Engineer: The target is the CBS domain-containing protein from Parcubacteria group.
Target sequence: MSMSETKKYSVSEYMKKDVVTISSSATLKDALKLLIKKNTNGCVVVDKNNQVVGILSSWDIIQYIVPHFETDKLVSSEADEFLIKQVKELSTHPIAKCITTKIQTVYQQTSIMEASALLSEFRIRQLPVVNTKKELIGYINRTNIKRAFGDILGIKP
Starting binder sequence: FFFFDDDDDDEYLYRILRRLAFLIRQAPGESEEARLLFYIMYILVRINFRDEESEEFFEEFIYEFFF

This is the structural model for those sequences.
């Protein structure tokens, strides 16, 4: 098996097209509802032209919310009402304040070897797949990479 | 560092890793094929395991490969 033989295996053959997305103009409330409804920890953020702006994960939301809590009021008899008020106020905030915007993307013609190297190098588990206009067309993840290498090695699921 | 949740098939991954380990042992040392197979195994381990688990995997692989 050689590097040239592995180039026959492209992102387009293994990517998923059903991508969980959210508008860059959305609020944290919209994001939380989406993540719960889709039972997922993250989504791709797109603009009105379906161009990838970044990603938003549960971790991004948590890192944004935790510093805004006024913890000195958590020991009072009104703590529950205070927490509910804080969460409601934060839920109206735009997701733009907590999006991860410096992300890696790949193209349909990108080889599986290159895509997998990016996942490994940057310690990420998913790559948005875009066209030349940066419009989102899919994503590739570790499950897709695993299947691709299984096919390369002649191992069926 | 960020990711989405995905379905994971640990049995399939380990079948791939075992095939890679077997092919690495059969390949001529220092060959382009041996290097490529090891690189694929390295990638698969890094993307599927946490850092500590990756270290444990390679420690056991090195032991089994040489002994």
């Amino acid at each position: 098996m050689s590097m040239s033989e592995t180039k026959k295996y492209s992102v387009s053959e293994y990517m998923k097209k059903d991508v969980v997305t959210i508008s860059s103009s959305a609020t944290l409330k919209d994001a939380l509802k989406l993540l719960i409804k889709k039972n997922t920890n993250g989504c791709v953020v797109v603009d009105k032209n379906n161009q990838v702006v970044g990603i938003l994960s549960s971790w991004d939301i948590i890192q944004y919310i935790v510093p805004h809590f006024e913890t000195d009021k958590l020991v009072s008899s009104e703590a529950d009402e205070f927490l509910i008020k804080q969460v409601k106020e934060l839920s109206t905030h735009p997701i733009a304040k907590c999006i991860t915007t410096k992300i890696q993307t790949v193209y349909q013609q990108t080889s599986i070897m290159e895509a997998s190297a990016l996942l490994s190098e940057f310690r990420i588990r998913q790559l948005p797949v875009v066209n030349t206009k940066k419009e989102l067309i899919g994503y590739i993840n570790r499950t897709n990479i695993k299947r691709a290498f299984g096919d390369i090695l002649g191992i069926k699921p | 560092f960020f990711f989405f949740d995905d379905d994971d098939d640990d049995e399939y991954l380990y079948r791939i890793l075992r095939r890679l380990a077997f092919l690495i042992r059969q390949a001529p040392g220092e060959s382009e094929e041996a290097r490529l197979l090891f690189y694929i195994m390295y990638i698969l381990v890094r993307i599927n395991f946490r850092d500590e688990e990756s270290e444990e995997f390679f420690e056991e692989f090195i032991y089994e490969f040489f002994f």
The structures and binding effects discussed here are all computed predictions, and no measurement stands behind any of them.

Engineer: The first design carries one mutation, p.Phe4Asp, in the binder's N-terminal loop. What does it do?

Analyst: Predicted affinity increases, so p.Phe4Asp joins the parent sequence. Phe4 rests against the target's Gly42, Cys43, Val44 and Gln126, and its backbone hydrogen-bonds to Gln126. Asp4 gives all that up for light contact with Lys16, Tyr139 and Asn141. Nearby, binder Asp6 gains a hydrogen bond to Thr143, while Asp9 loses its backbone bond to Lys146. The contacts alone don't fully explain the gain, though a negative charge near Lys16 is plausibly welcome.

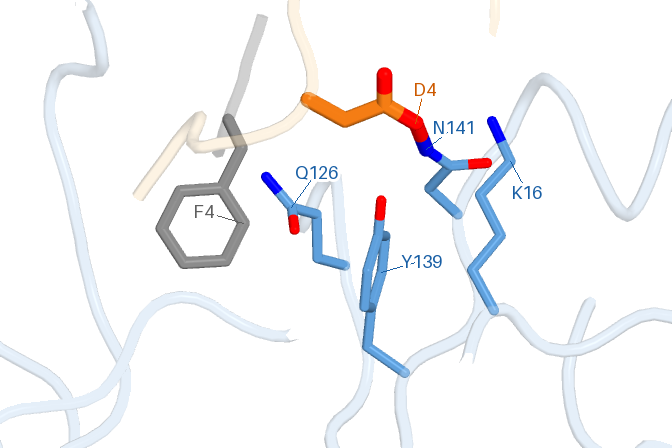
Close-up of p.Phe4Asp, with the old side chain in gray, the new one in orange and target residues Lys16, Gln126, Tyr139 and Asn141 in blue. Only one of the repeated predictions is pictured each time, with dashes for its possible hydrogen bonds; the text goes by what most predictions agree on, which may be fewer bonds.

Engineer: Next is p.Ile47Ala, on the binder's second helix. How does it fare?

Analyst: Predicted affinity decreases sharply, and the parent sequence stays as it is. Ile47 nestles among the target's Leu119, Ser120, Arg142 and Ile145. With alanine, the model no longer settles on a trustworthy arrangement, so there are no new contacts to compare. The likely reason is size: alanine is too small to replace the greasy surface that isoleucine offers.

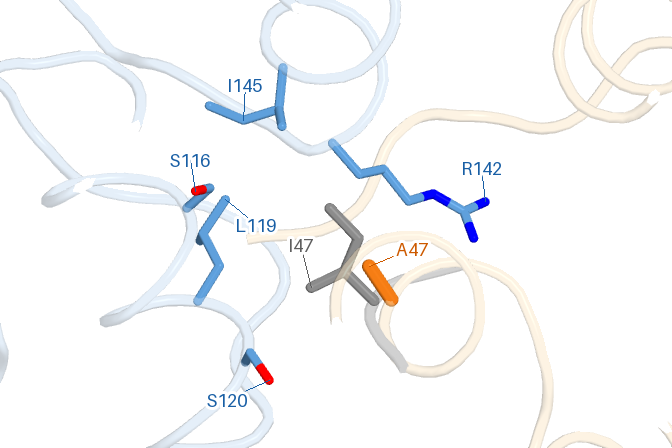
Close-up of p.Ile47Ala, with target residues Ser116, Leu119, Ser120, Arg142 and Ile145.

Engineer: Now p.Asp6Glu, back in the N-terminal loop. The charge stays and the side chain grows. Does that matter?

Analyst: Hardly: predicted affinity is essentially unchanged, and the mutation is not adopted. Asp6 has a hydrogen bond to the target's Thr143 and sits against it, whereas Glu6 only grazes that residue. Binder Phe3 picks up contact with Cys43. Keeping the negative charge may be why the swap is tolerated.

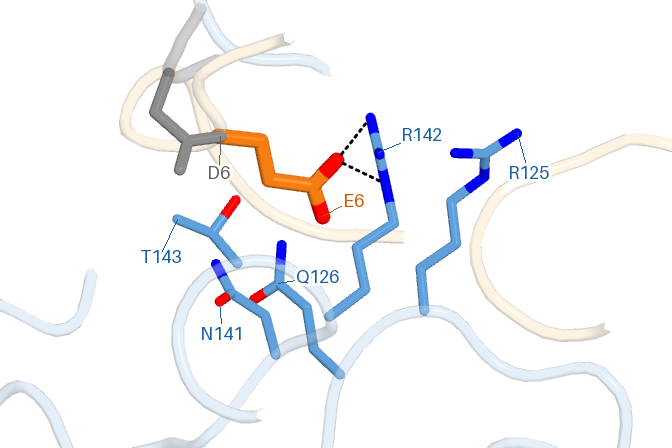
Close-up of p.Asp6Glu, with target residues Arg125, Gln126, Asn141, Arg142 and Thr143.

Engineer: This design combines p.Arg15Glu on the first helix with p.Arg46Lys and p.Ile47Tyr on the second. What happens?

Analyst: Predicted affinity decreases sharply, and none of the three is kept. In the parent sequence, the Arg15 side chain hydrogen-bonds to the backbone of the target's Lys156 and lies along Ile155. Arg46 bonds to Ser120 and, through its own backbone, to Arg123. Ile47 fills its usual site. The altered binder has no reliable predicted placement, so the blame can't be divided. Tyrosine's extra bulk at position 47 is one possible cause.

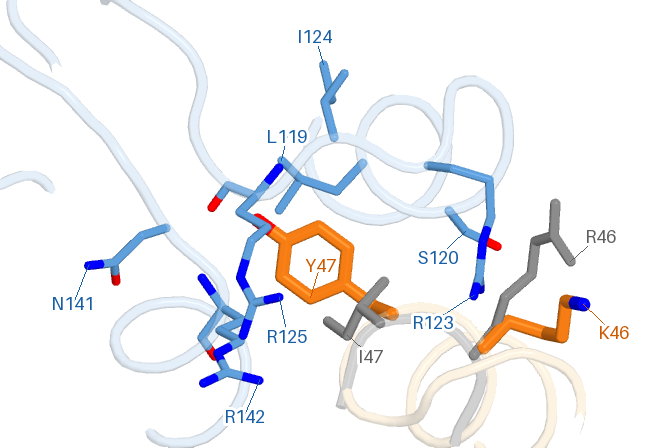
Close-up of p.Ile47Tyr and p.Arg46Lys, with target residues Leu119, Ser120, Arg123, Ile124, Arg125, Asn141 and Arg142.

Engineer: Another triple: p.Arg15Met, p.Ile40Met and p.Ile47Leu. Positions 40 and 47 are both on the second helix. What is the result?

Analyst: Predicted affinity holds steady, and the parent sequence is retained. Leu47 keeps every contact of Ile47. Met15 still touches the target's Ile155 but loses the hydrogen bond to Lys156. Met40 gives up Met1, keeps Met113 and Phe149, and adds Ile152 and Leu153. Asp6 loses its contacts with Thr143. Similar size and greasiness at 40 and 47 probably help the set break even.

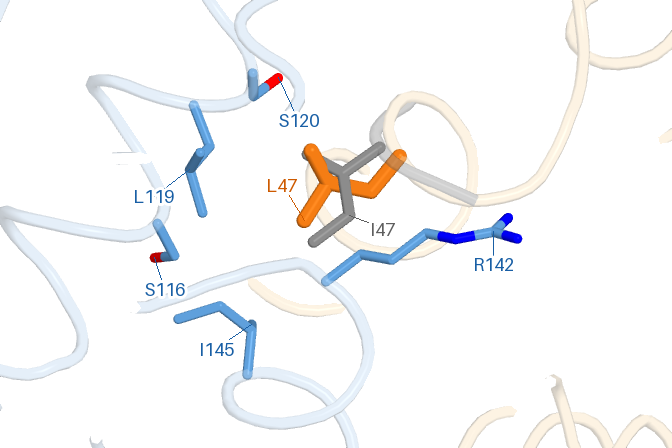
Close-up of p.Ile47Leu, with target residues Ser116, Leu119, Ser120, Arg142 and Ile145.

Engineer: Here p.Phe1Met and p.Phe2Tyr alter the start of the loop, and p.Ile43Leu alters the second helix. Better or worse?

Analyst: Predicted affinity increases, and all three mutations enter the parent sequence. Met1 moves from the target's Gly42, Cys43 and Val44 to Arg125. Phe2 touches Asn41 and Arg125, while Tyr2 reaches Ile55, Thr100, Ile103, Ile124 and Gln126, and its side chain hydrogen-bonds to the backbone of Gln104. Phe3 gains Cys43, Ile55 and Ser57. Leu43 keeps Ser116 but drops Ala117 and Ser120. Tyrosine, both aromatic and polar, seems to suit this mixed surface, though the three effects aren't separated.

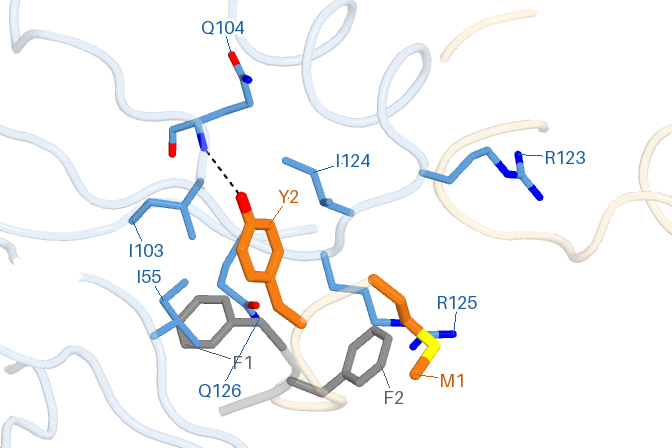
Close-up of p.Phe2Tyr and p.Phe1Met, with target residues Ile55, Ile103, Gln104, Arg123, Ile124, Arg125 and Gln126.

Engineer: The next design has p.Met1Tyr and p.Asp4Gln in the loop, plus p.Arg15Pro on the first helix. What do they do together?

Analyst: Predicted affinity decreases, so none is carried forward. Tyr1 still rests on the target's Arg125. Asp4, which now forms salt bridges with Arg125 and Arg142, becomes a glutamine that only hydrogen-bonds to them. Pro15 loses the bond to Lys156 and most of the contact with Ile155. Losing the negative charge at position 4 is a likely cost, but the design can't isolate it.

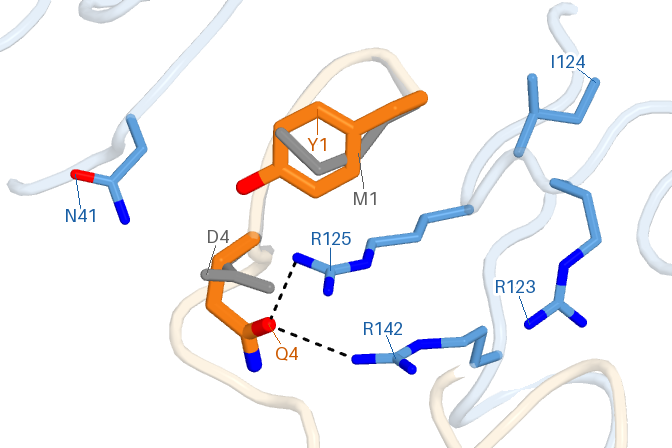
Close-up of p.Asp4Gln and p.Met1Tyr, with target residues Asn41, Arg123, Ile124, Arg125 and Arg142.

Engineer: What about p.Tyr2Phe and p.Asp8His in the loop, with p.Arg15Trp on the first helix?

Analyst: Predicted affinity decreases sharply, and the parent sequence stands. Phe2 shifts to the target's Val20, Thr40, Asn41, Gly42 and Cys43, keeping Ile55 but losing the hydrogen bond to Gln104. Asp8 has a salt bridge with Lys146, and His8 makes no lasting contact. Trp15 keeps Ile155 without the bond to Lys156. Phenylalanine has no hydroxyl to replace tyrosine's polar contact, which may contribute, but the three changes remain entangled.

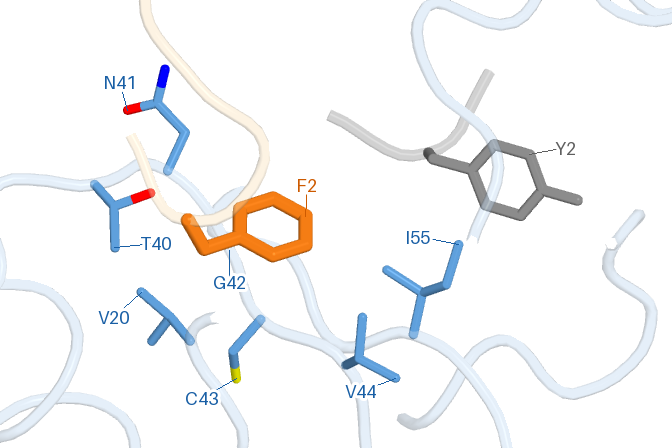
Close-up of p.Tyr2Phe, with target residues Val20, Thr40, Asn41, Gly42, Cys43, Val44 and Ile55.

Engineer: A single mutation now, p.Ile16His, on the first helix. Does histidine work there?

Analyst: Predicted affinity decreases, and isoleucine stays. That may surprise, because His16 keeps the target's Lys146, Gly150 and Ile155, adds Phe149, and hydrogen-bonds to the backbone of Lys146 and Gly150. Elsewhere, though, Tyr12 loses its bond to the Ile155 backbone and Glu33 loses one to the Met1 backbone. A polar ring is probably a poor replacement for a greasy side chain here.

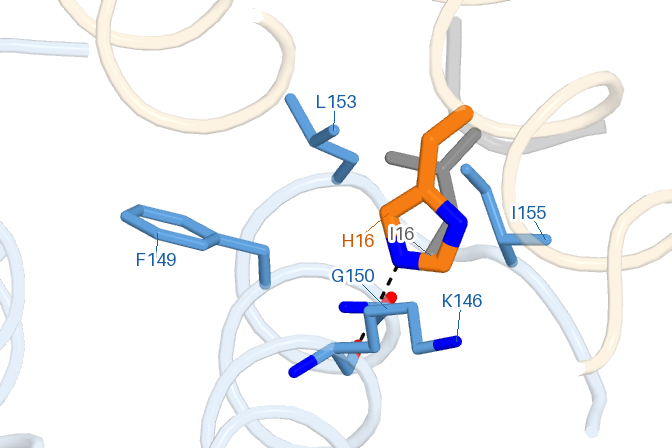
Close-up of p.Ile16His, with target residues Lys146, Phe149, Gly150, Leu153 and Ile155.

Engineer: The same position changes again in p.Ile16Leu, joined by p.Leu20Ala on that helix and p.Arg50Thr in the loop after the second helix. What is the outcome?

Analyst: Predicted affinity increases, and all three mutations are carried forward. Leu16 keeps the target's Lys146 and Ile155 but leaves Gly150. Ala20 has only a faint touch on Leu153, where Leu20 sits firmly. Residue 50 is marginal beside Arg123 either way. Leu36 gains Thr6, and Ile40 gains Leu153. These modest shifts don't clearly explain the gain; removing a positive charge near Arg123 may help.

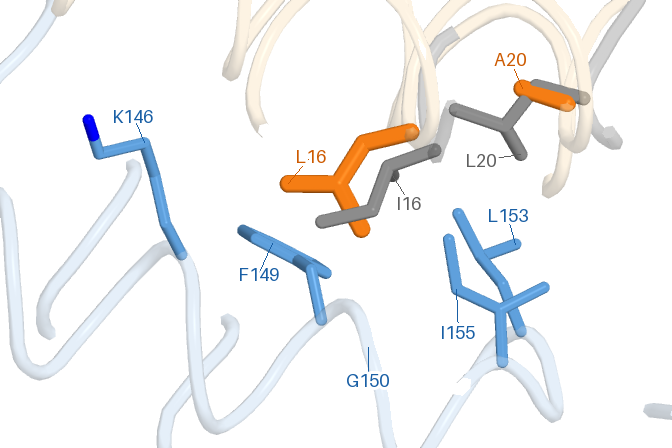
Close-up of p.Ile16Leu and p.Leu20Ala, with target residues Lys146, Phe149, Gly150, Leu153 and Ile155.

Engineer: Then p.Ala21Val, also on the first helix. Does a slightly larger side chain change anything?

Analyst: Predicted affinity barely moves, and alanine is kept. Neither Ala21 nor Val21 has a lasting contact with the target, which fits the flat result.

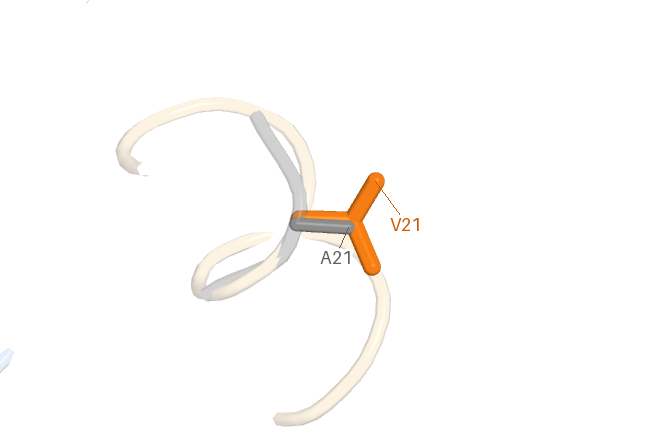
Close-up of p.Ala21Val, where no target residue is near enough to be drawn.

Engineer: This design brings p.Met1His, p.Arg15His and p.Leu44Gln, the last on the second helix. How does it do?

Analyst: Predicted affinity decreases sharply, and all three are dropped. In the parent sequence, Met1 uses its backbone to bond to the target's Arg125, Arg15 bonds to the backbone of Lys156 and Pro157, and Leu44 lies against Phe149. The mutated binder has no dependable predicted pose. Polar glutamine facing greasy Phe149 is a reasonable suspect, but not a proven one.

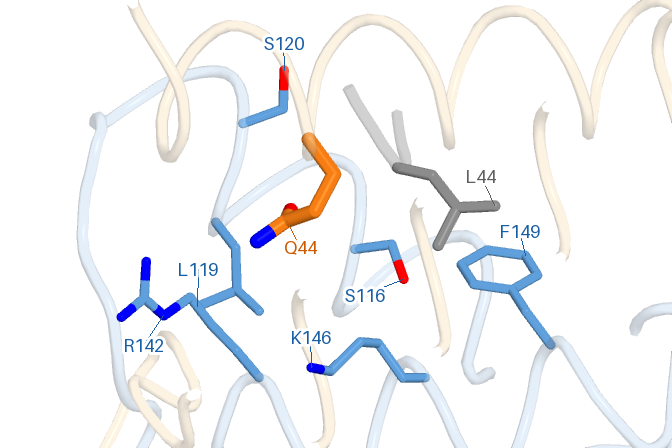
Close-up of p.Leu44Gln, with target residues Ser116, Leu119, Ser120, Arg142, Lys146 and Phe149.

Engineer: Next, p.Asp5Arg reverses a charge in the N-terminal loop. What follows?

Analyst: Predicted affinity decreases, so aspartate remains. Asp5 hydrogen-bonds to the target's Gln126 and Asn141; Arg5 finds no stable partner. Tyr2 also loses its bond to the Gln104 backbone, and Ile47 loses its backbone bond to Arg142. A positive side chain is probably unwelcome near the target's Arg125 and Arg142.

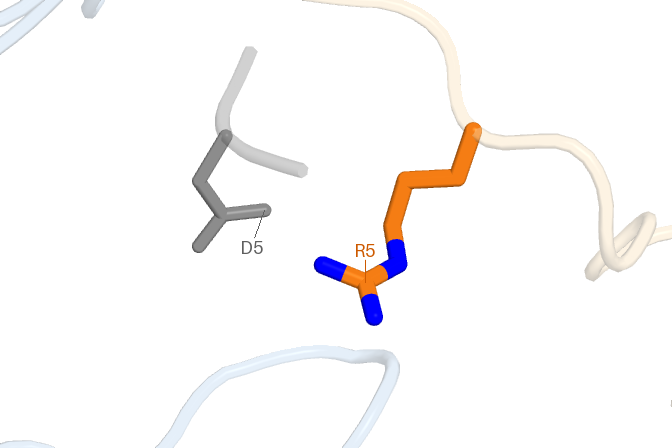
Close-up of p.Asp5Arg, where no target residue is near enough to be drawn.

Engineer: Now p.Asp7Tyr in the loop, with p.Ile40Asn and p.Leu43Tyr on the second helix. Any better?

Analyst: No, predicted affinity decreases sharply, and the parent sequence is unchanged. Asp7 bonds to the target's Thr143 and forms a salt bridge with Lys146. Ile40 sits among Met113, Phe149 and Leu153, and Leu43 touches Ser116. Once all three change, the binding arrangement can't be predicted with confidence. Polar asparagine in the greasy site of Ile40 may be part of the problem.

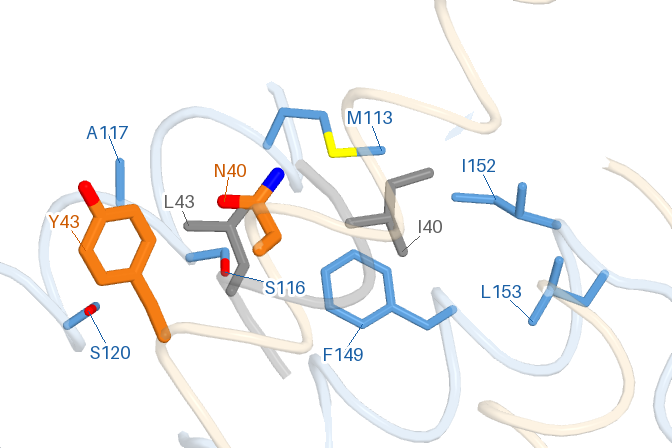
Close-up of p.Ile40Asn and p.Leu43Tyr, with target residues Met113, Ser116, Ala117, Ser120, Phe149, Ile152 and Leu153.

Engineer: What of p.Phe3Lys in the loop, p.Leu13Ile on the first helix and p.Leu43Val on the second?

Analyst: Predicted affinity decreases sharply, and none is adopted. Phe3 spans the target's Asn41, Gly42, Ile55, Ser57 and Gln126, with a backbone bond to Gln126; Lys3 reaches only Thr40. Tyr2 loses Ile103, Ile124 and its bond to Gln104. Ile13 keeps Lys146, and Val43 even gains Ser120 and Phe149. The likeliest cost is a charged chain replacing a broad aromatic one.

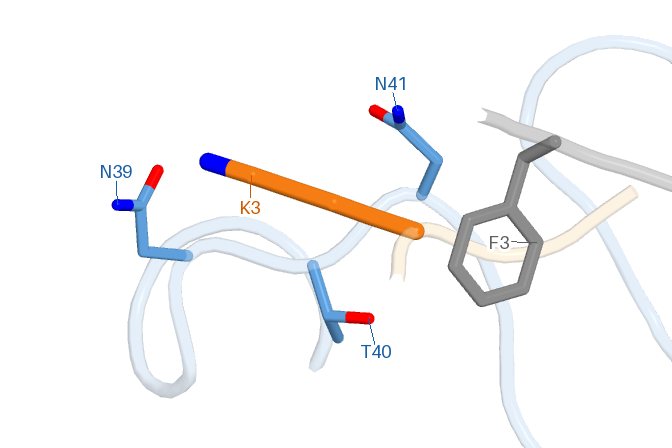
Close-up of p.Phe3Lys, with target residues Asn39, Thr40 and Asn41.

Engineer: Position 3 again, as p.Phe3Met, together with p.Asp7Glu and p.Arg46Tyr. Does methionine do the job?

Analyst: Not in this company: predicted affinity decreases, and the parent sequence holds. Met3 only skims the target's Thr40, Asn41, Gly42 and Gln126. Glu7 stays against Thr143 but loses the salt bridge with Lys146. Tyr46 keeps the backbone bond to Arg123 and loses Ser120. Missing aromatic surface at position 3 may matter, but so may the other losses.

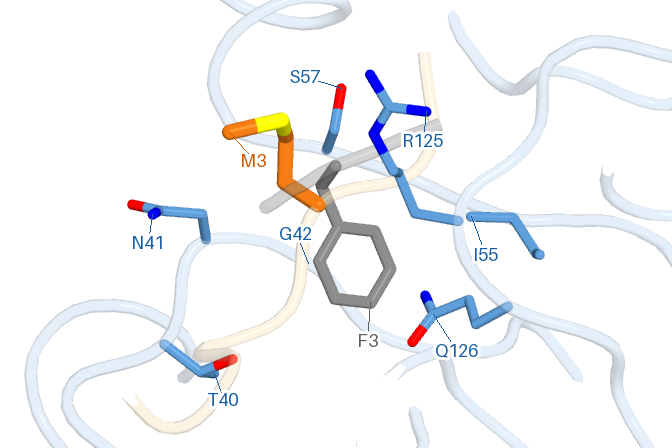
Close-up of p.Phe3Met, with target residues Thr40, Asn41, Gly42, Ile55, Ser57, Arg125 and Gln126.

Engineer: And p.Phe49Tyr, in the loop after the second helix?

Analyst: Predicted affinity is practically the same, and phenylalanine stays. Residue 49 meets the target's Arg123 through its backbone, and that bond survives, so the side chain seems to matter little.

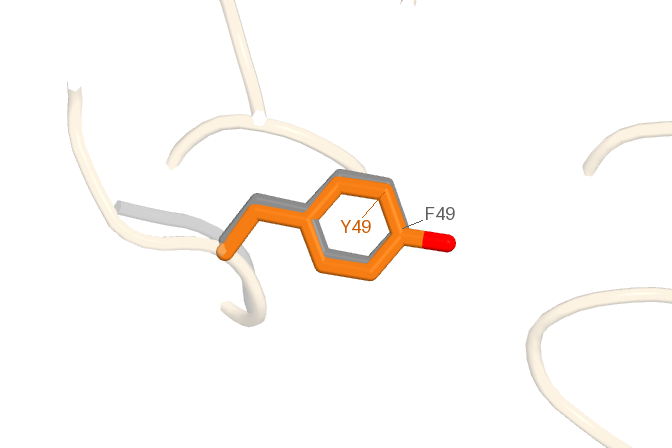
Close-up of p.Phe49Tyr, where no target residue is near enough to be drawn.

Engineer: Three mutations on the second helix: p.Ile40Phe, p.Leu43Gln and p.Arg46Lys. How do they fare?

Analyst: Predicted affinity decreases sharply, and all three are rejected. Phe40 keeps the target's Met113 and Phe149, adds Met1, Thr6 and Ile152, and loses Leu153. Gln43 trades Ser116 for Phe149 and a hydrogen bond to Ser120. Lys46 loses Arg46's bonds to Ser120 and Arg123, leaving mainly its positive charge near Arg123. That unrelieved like charge is a plausible cost.

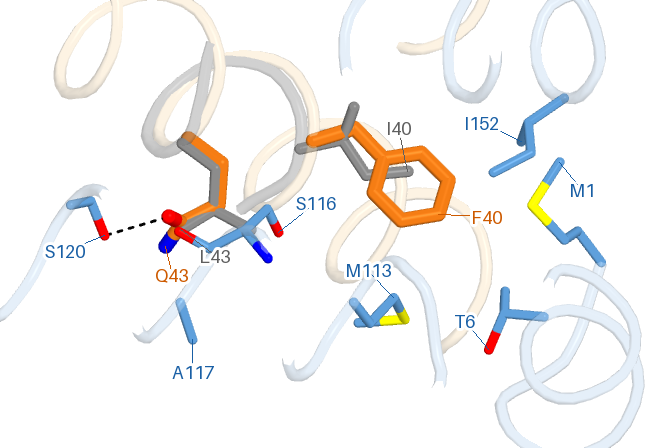
Close-up of p.Ile40Phe and p.Leu43Gln, with target residues Met1, Thr6, Met113, Ser116, Ala117, Ser120 and Ile152.

Engineer: Now p.Asp5Glu in the loop, p.Arg19Tyr on the first helix and p.Ile40Leu on the second. What is the verdict?

Analyst: Predicted affinity decreases, and the parent sequence stays. Glu5 keeps the target's Gln126 and Asn141 and adds Tyr139. Leu40 reproduces the contacts of Ile40. Tyr19 still lies on Leu153 and Ile155 but loses Arg19's hydrogen bond to the Leu153 backbone. That lost polar contact is the clearest candidate, though the design doesn't isolate it.

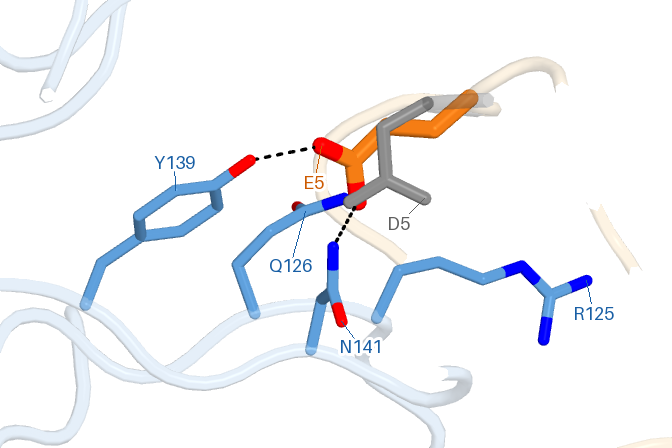
Close-up of p.Asp5Glu, with target residues Arg125, Gln126, Tyr139 and Asn141.

Engineer: Which sequence is the overall best, then?

Analyst: It is the parent sequence as it stands after p.Ile16Leu, p.Leu20Ala and p.Arg50Thr, which also carries p.Phe1Met, p.Phe2Tyr, p.Phe4Asp and p.Ile43Leu. Its predicted affinity increases greatly over the starting sequence, and its modelled interface is confident.
Final binder sequence: MYFDDDDDDDEYLYRLLRRAAFLIRQAPGESEEARLLFYIMYLLVRINFTDEESEEFFEEFIYEFFF

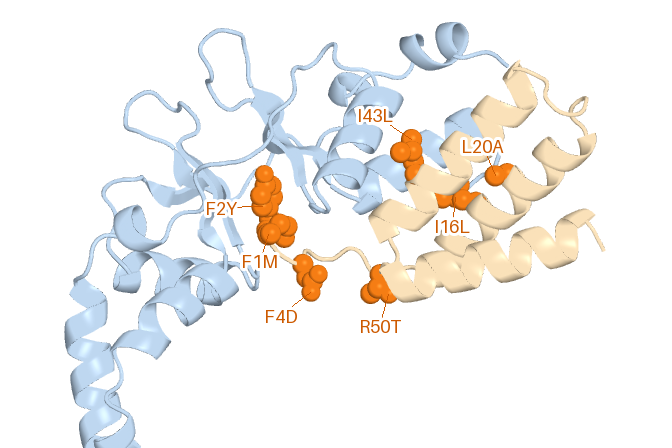
The whole final complex, with the target in pale blue, the binder in pale orange and the side chains that differ from the start as orange spheres.

Engineer: What does this target want from a binder?

Analyst: The predictions favor three things. First, an aromatic pair opens the loop: Tyr2 near the target's Ile103, Gln104 and Ile124, and Phe3 across Gly42, Ile55 and Gln126. Replacements at either position appear only in designs that lose affinity, always alongside other mutations.

Second, acidic residues follow, facing a surface with Arg125, Arg142 and Lys146. Asp4 and Asp7 form salt bridges there, and Asp5 hydrogen-bonds to Gln126 and Asn141. Arginine at 5 is costly by itself, while glutamate at 6 is tolerated.

Third, the helices need greasy side chains at 16, 40, 44 and 47. Alanine at 47 and histidine at 16 each do harm alone; leucine at 47 is accepted in a neutral set. At 40, shape may matter too, since even greasy replacements give mixed results in company. Arg19 and Arg46 add hydrogen bonds, and their replacements appear only in weaker designs, again never alone. Position 15 is unsettled, while 21 and 49 tolerate the small changes tried.

So the predictions favor avoiding positive charge in the acidic loop, polar groups in the greasy helix sites and a cut in bulk at 47. They also warn against counting contacts: His16 gains some, and predicted affinity still falls.